Side-chain swaps in a minibinder against a Brettanomyces protein

The target is DEBR0S1_16380g1_1 from Brettanomyces, possibly a single domain of it.

Target sequence: MSGRQDLQTQYNTYQQQIQDLSEKLVQIDSDLHEHEVVVATLRNLPENRRCWRMVDSCLVEMSCKDAVAALSSAITGMKKSTKRMSDEVGKKREEFTQWKQKNNVRIVRAE

Starting binder sequence: MTEKEFLKKALRVKIAFQSVLNIVVLPSKDENATPEEVMEIVEEAQKKVDERHEELIAKLKAGELNDEELEKEIEEFREKMRKKLLGGN

Predicted starting complex, target first:
Amino acid sequence: MSGRQDLQTQYNTYQQQIQDLSEKLVQIDSDLHEHEVVVATLRNLPENRRCWRMVDSCLVEMSCKDAVAALSSAITGMKKSTKRMSDEVGKKREEFTQWKQKNNVRIVRAE
Amino acid sequence: MTEKEFLKKALRVKIAFQSVLNIVVLPSKDENATPEEVMEIVEEAQKKVDERHEELIAKLKAGELNDEELEKEIEEFREKMRKKLLGGN
């Protein structure tokens, strides 16, 4: 078994992991933005205004106050996920850089 | 565009459009809106999401959209649907 095949496999794995994490981060950031816009709108409504929320394919009636609370909780969770994933991307990129230097890997461009 | 790239972008669009439906639905100001009336609003919105998704992936497959144009189309449609679901006209 060739050490070069192991290096190529590791290189491809680093690339795929970084790409997968980065794509997930973009999706969560987009969803976070959507939630923030909706919450801003709901905060302009009376607290007792009737709202309907889709939860697990079911409509759940709740007050605007409760909807704001539920969405704010989701925003908090998404912000934590975004921070965690951003840190993971940075860590994986640094690991990749160090791995490339340690193994004398020349940078290969697909272009 | 490769088949893999196309499928990733098609999935990106589907997820983005579906997320709008999963946040909040506010009926119009009619205080007597029934759960059935609210569900009809959601079902109509789902139909529009499905139709727009098909339109955008057809354009994507035809090479008629670059990445910037695709993101603009996604955000414009999400804003339109958000206004509808939050009770705007």
């Amino acid at each position: 078994m060739s050490g070069r095949q192991d290096l190529q496999t590791q290189y491809n794995t680093y690339q795929q992991q970084i790409q997968d994490l980065s794509e997930k981060l973009v999706q969560i950031d987009s969803d976070l933005h959507e939630h923030e816009v909706v919450v801003a709108t709901l905060r302009n409504l009376p607290e007792n205004r009737r709202c309907w929320r889709m939860v697990d394919s079911c409509l759940v009636e709740m007050s605007c106050k409760d909807a704001v609370a539920a969405l704010s909780s989701a925003i908090t969770g998404m912000k934590k996920s975004t921070k965690r994933m951003s840190d993971e991307v940075g860590k994986k990129r640094e690991e990749f850089t160090q791995w490339k230097q340690k193994n004398n890997v020349r940078i290969v461009r697909a272009e | 565009m490769t088949e893999k790239e196309f499928l990733k972008k098609a999935l990106r669009v589907k997820i983005a459009f579906q997320s709008v439906l999963n946040i909040v639905v506010l009926p119009s100001k009619d205080e007597n809106a029934t759960p059935e009336e609210v569900m009809e609003i959601v079902e109509e919105a789902q139909k529009k999401v499905d139709e727009r998704h098909e339109e955008l992936i057809a354009k994507l497959k035809a090479g008629e959209l670059n990445d910037e144009e695709l993101e603009k189309e996604i955000e414009e449609f999400r804003e339109k649907m958000r206004k509808k679901l939050l009770g705007g006209n």

All structures and binding effects here come from computation rather than measurement.

Round 1 applies N22H + R82Q to the starting design, the initial parent, and predicted affinity decreases. His22, on the binder's first helix, makes a backbone hydrogen bond with target Met54, which Asn22 only grazed. On the third helix, however, neutral Gln82 gives up Arg82's salt bridge to target Glu34, and the binder settles differently. Losing that charge pair may outweigh the new bond.

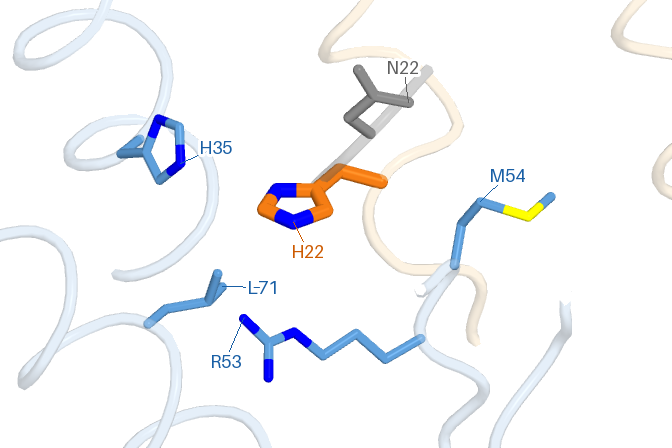
N22H near target His35, Arg53, Met54 and Leu71, with the old side chain gray, the new one orange and target residues blue. The close-ups each come from a single predicted structure, whose polar contacts are dashed; the text goes by what most predictions agree on, which may be fewer bonds.

In round 2, P27W + R82I underperforms in silico. Loop residue Trp27 lies against target Leu45 and Arg49, replacing the proline's backbone hydrogen bond to Arg49. Ile82 cannot pair with target Glu34 and loses touch with the target as the binder moves. Either swap could be responsible.

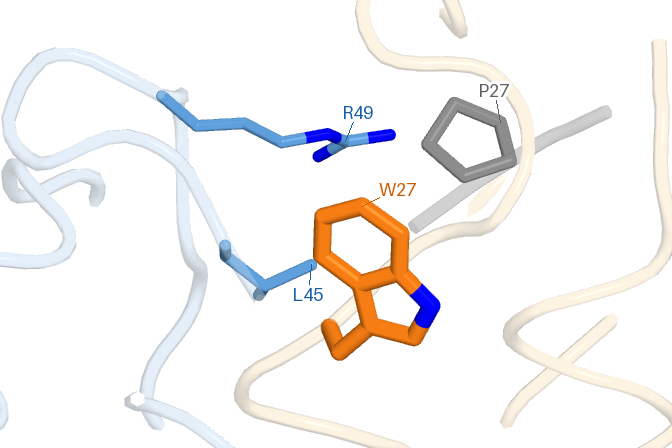
P27W near target Leu45 and Arg49, with the old binder overlaid on the new pose.

Round 3 brings I15H + V24I + V38F + R78H and a large predicted loss. The model cannot place this binder reliably, so only the old contacts offer clues. Binder Val24 sat against target Val38 and Leu42, binder Val38 against target Trp52 and Leu59, and binder Arg78 bonded to target Ser30 and Glu34. Crowding or the lost charge might contribute.

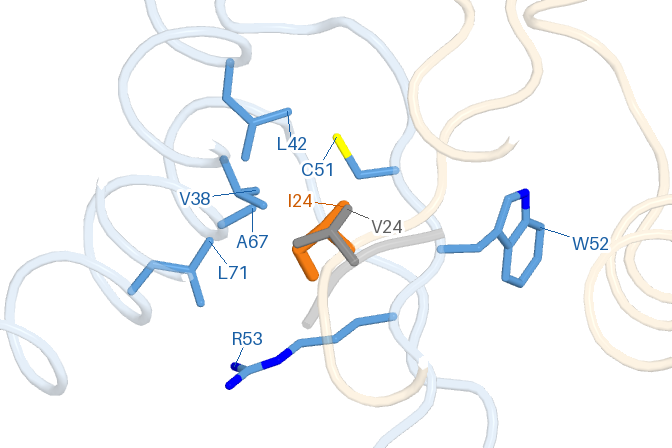
V24I with target residues including Val38, Leu42, Trp52 and Leu71.

With I23R in round 4, the design is less likely to bind, by the model. Loop residue Ile23 nestled among target Glu34, His35, Val38 and Leu71, whereas Arg23 finds no lasting partner. A long, charged side chain seems to fill this partly nonpolar site poorly.

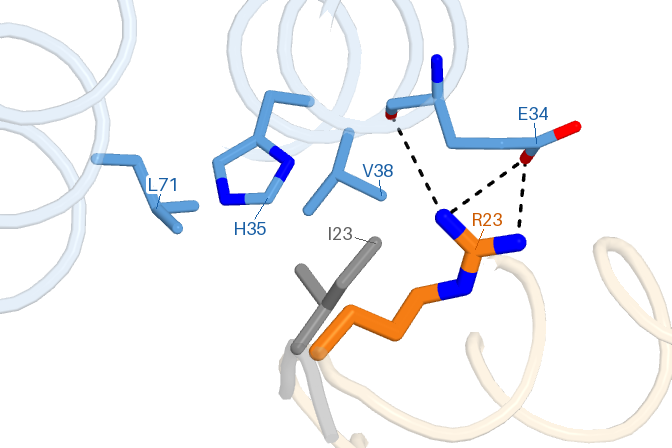
I23R near target Glu34, His35, Val38 and Leu71.

Round 5 tries P35K + G88Q, which comes out ahead in the prediction. On the binder's second helix, Pro35 rested on target Trp52, and Lys35 reaches Leu59 as well, plausibly through the hydrocarbon part of its side chain. In the tail, Gln88 brushes target Thr41. Neither swap can be credited alone, and both enter the new parent.

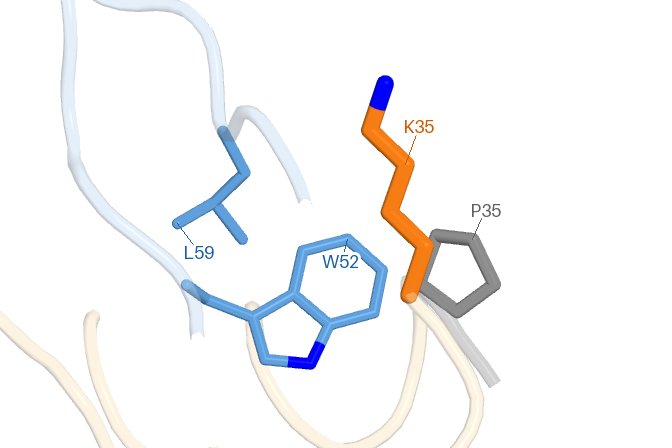
P35K near target Trp52 and Leu59.

For round 6, I23R + V25Y + L26S + K35Y leaves predicted affinity about level. Arg23 retains only target Val38 from the isoleucine's site, while both tyrosines lean on target Leu59. Ser26 trades much of the leucine's nonpolar contact for hydrogen bonds to target Arg49 and Arg50. These additions may offset the arginine's earlier cost. The parent stays.

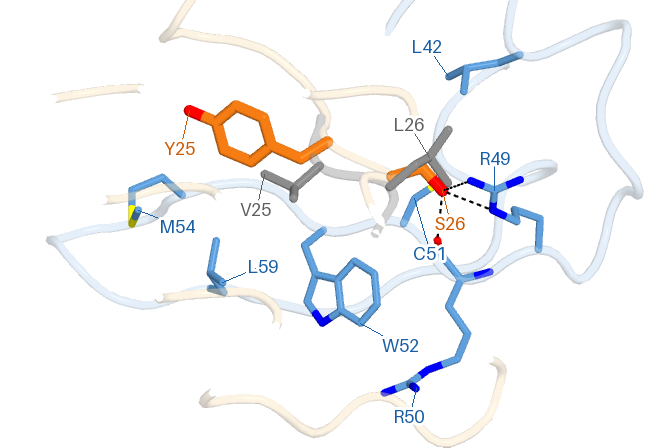
L26S and V25Y with target residues including Leu42, Arg49, Arg50, Trp52 and Leu59.

Round 7 tests I23V, and predicted affinity increases. Val23 touches the same target residues as the isoleucine, Glu34, His35, Val38 and Leu71, although a backbone hydrogen bond to Arg53 disappears. Neighboring binder Val24 now meets target Met54. Perhaps the shorter side chain lets the loop sit more comfortably. Val23 joins the parent.

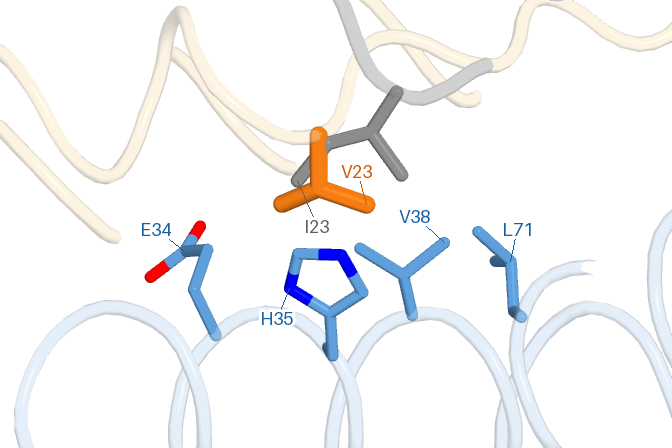
I23V near target Glu34, His35, Val38 and Leu71.

In round 8, T2S + S28K + I57V + G87S outperforms the parent in silico. Binder positions 2 and 57 stay clear of the target. Lys28 loses the serine's backbone bonds to target Arg49 and Arg50, and Ser87 skims target Leu45 and Arg49. The binder repositions, with its Lys8 forming salt bridges to target Asp20 and Glu23 and its Asn22 making a backbone bond to target Met54. That rearrangement may explain more than any local contact. All four swaps carry forward.

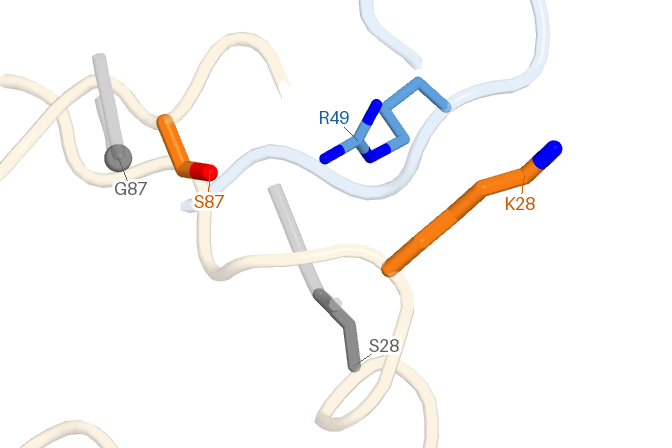
S28K and G87S near target Arg49, with the old binder overlaid on the new pose.

N89D, in round 9, makes no clear difference to the prediction. At the binder's C-terminus, Asn89's backbone hydrogen bond to target Arg49 gives way to a salt bridge from Asp89. The two interactions may be of similar worth, and the swap is not kept.

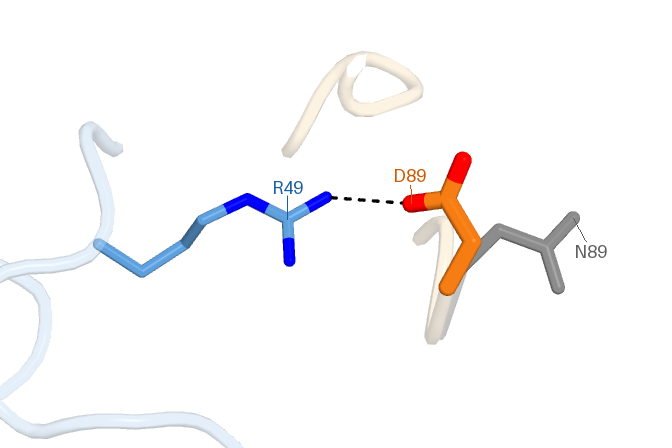
N89D near target Arg49.

Round 10 pairs K35L + Q88F for a predicted loss. Leu35 still touches target Leu59, but lacks the lysine's contact with Trp52 and its hydrogen bond to the Leu59 backbone. Phe88 rests on target Thr41, which the glutamine only brushed. The added nonpolar surface may not repay what the lysine supplied.

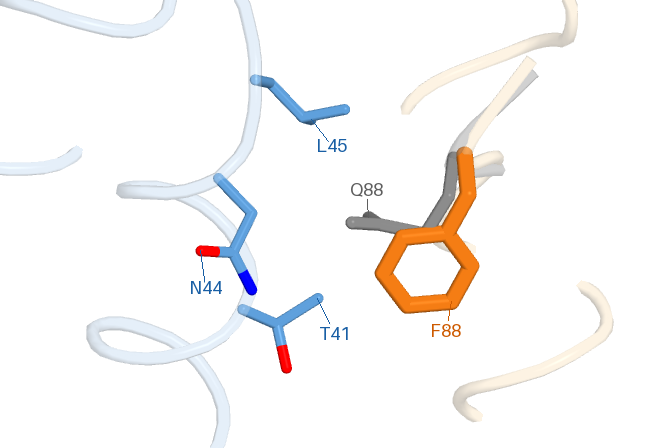
Q88F near target Thr41, Asn44 and Leu45.

With K48E in round 11, predicted affinity holds steady. Neither side chain at this second-helix position engages the target, which probably explains why reversing the charge matters so little. The parent is unchanged.

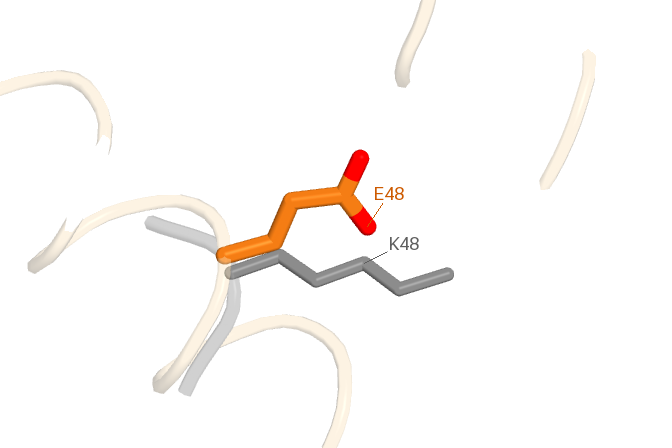
K48E, with no target residue close enough to draw.

Round 12 introduces N22M + L26P, and the design comes out behind in the prediction. Met22 keeps the backbone bond to target Met54 and adds contact with His35, Val38 and Leu71, while Pro26 keeps the bond to target Arg49 and touches Trp52. These contacts do not explain the decline. The cause may lie elsewhere, as binder Lys8, Glu75 and Arg78 lose polar links to target Asp20, His33 and Ser30, respectively.

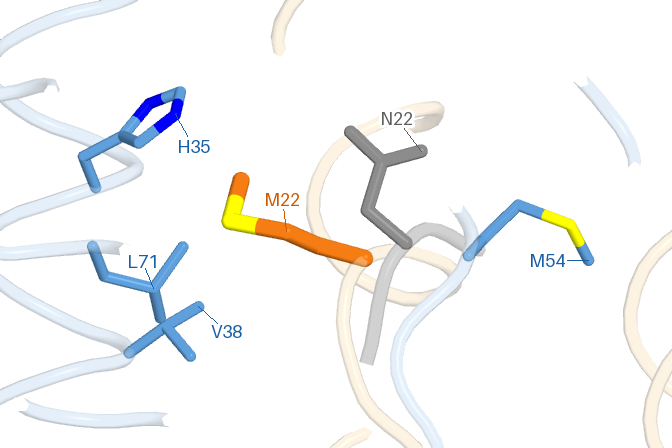
N22M near target His35, Val38, Met54 and Leu71.

In round 13, R12F + V20T + V42Y + R82Y is less likely to bind, by the model. Phe12 gains contact with target Val26 and Ser30, Thr20 loses a faint touch on target Glu34, and Tyr42 meets target Met54 instead of Leu59. Tyr82 offers Glu34 a hydrogen bond in place of a salt bridge. Every variant replacing binder Arg82 has a lower predicted affinity, although none changes it alone.

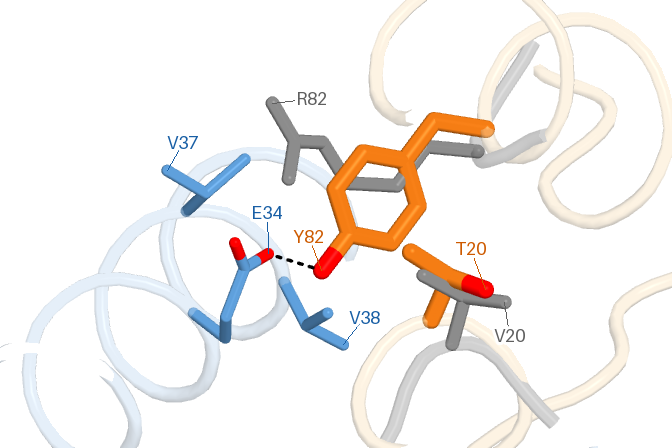
R82Y and V20T near target Glu34, Val37 and Val38.

Round 14 makes the swap I15K, with essentially the same predicted affinity. Both side chains lie against target Gln27 from the binder's first helix, so lysine's hydrocarbon stem appears to substitute adequately. The parent keeps Ile15.

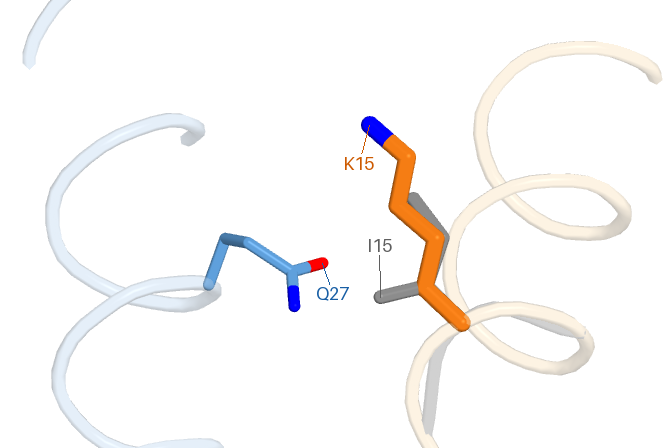
I15K near target Gln27.

Predicted affinity decreases sharply in round 15, with S19H + V23F + V24E + K28G. His19 and Gly28 add hydrogen bonds to target Asp31 and Arg49, respectively. But Phe23 leaves the site at target Val38 and Leu71, and Glu24 rests on target Arg53 without the valine's backbone bond to Trp52. The binder shifts and loses its backbone bond to target Met54 too. Bulk and charge may together dislodge the loop.

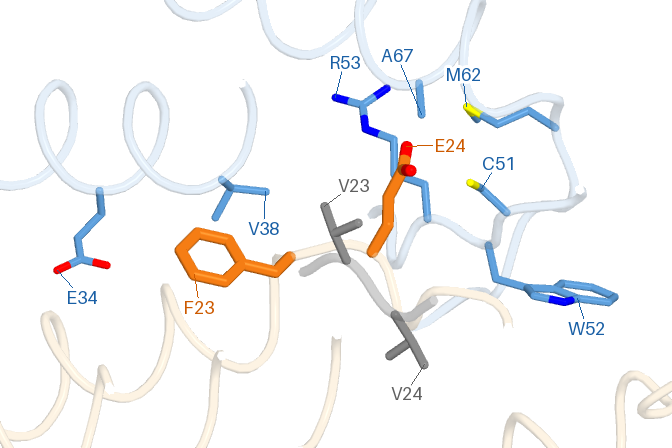
V24E and V23F with target residues including Glu34, Val38, Trp52 and Arg53.

Round 16 tests L7E, and the prediction hardly moves. This first-helix position has no stable contact with the target as either leucine or glutamate, and the swap is set aside.

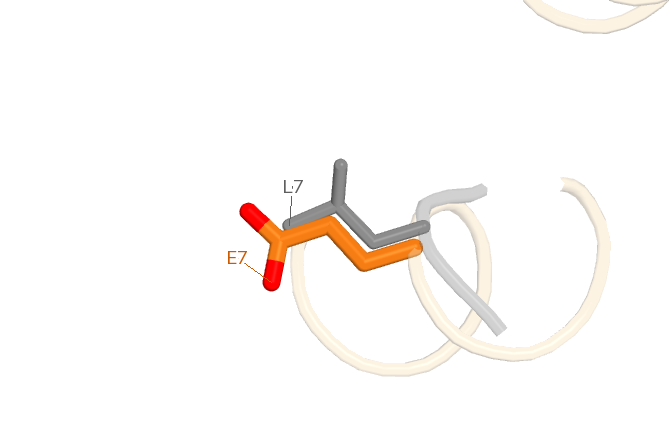
L7E, with no target residue close enough to draw.

In round 17, V25I + V49I + L86F + Q88G underperforms by a wide margin in silico. Ile25 makes a backbone bond to target Trp52 but gives up the valine's contacts with Leu45, Arg49 and Cys51. Binder Ile49 stays off the interface, Phe86 adds target Leu42 to the leucine's Val38 and Thr41, and Gly88 only skims the target. Binder Asn89 loses its bond to target Arg49. Larger side chains may unseat the loop and tail, though no swap is isolated.

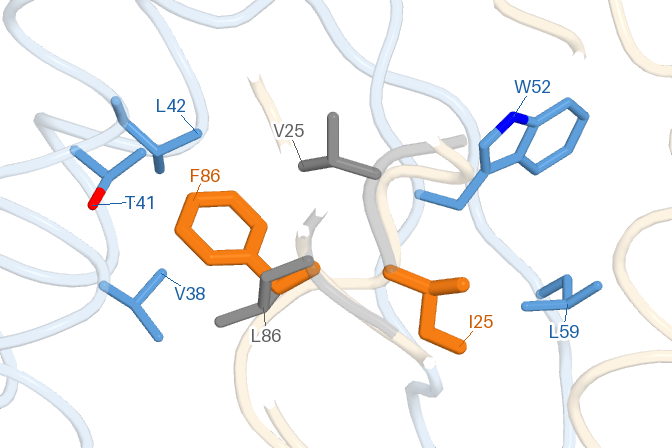
V25I and L86F near target Val38, Thr41, Leu42, Trp52 and Leu59, with the old binder overlaid on the new pose.

The best design is the parent from round 8, carrying T2S + I23V + S28K + P35K + I57V + G87S + G88Q. It is far more likely to bind than the start, by the model, and its interface is predicted with confidence.

Final binder sequence: MSEKEFLKKALRVKIAFQSVLNVVVLPKKDENATKEEVMEIVEEAQKKVDERHEELVAKLKAGELNDEELEKEIEEFREKMRKKLLSQN

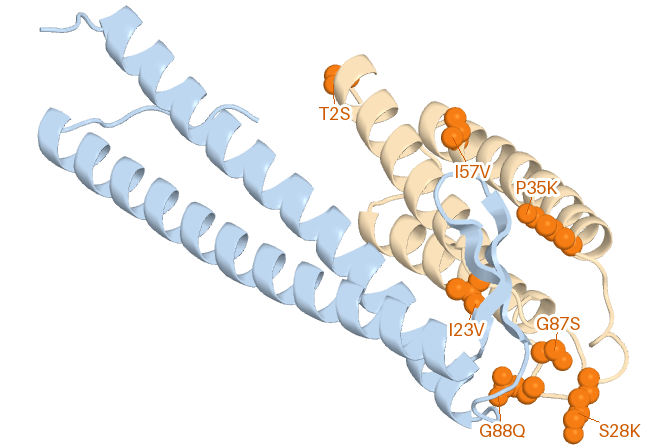
The final complex, with the target pale blue, the binder pale orange and side chains that differ from the start as orange spheres.

For this target, the predictions favor a binder whose backbone, at positions 22, 24, 26, 31 and 33, hydrogen-bonds to the stretch from target Arg49 to Met54. They favor compact nonpolar side chains in the loop, with binder Val23 against target Val38 and Leu71, and binder Val25 against target Leu45, Arg49 and Cys51. On the second helix, Lys35 supplies both reach and a hydrogen bond, joining binder Val38, Met39 and Val42 over the target's Trp52, Met54 and Leu59.

Along the target's helical face, the favored design places positive charges opposite acids: binder Lys8 at target Asp20 and Glu23, and binder Arg78 and Arg82 at target Glu34. Binder Leu86 covers target Val38 and Thr41. Binder positions 7, 15, 48 and 89 tolerate the charged swaps tried. The predictions argue against arginine alone at position 23 and, less firmly because the swaps came in groups, against enlarging positions 23 to 25 or replacing Arg78 or Arg82.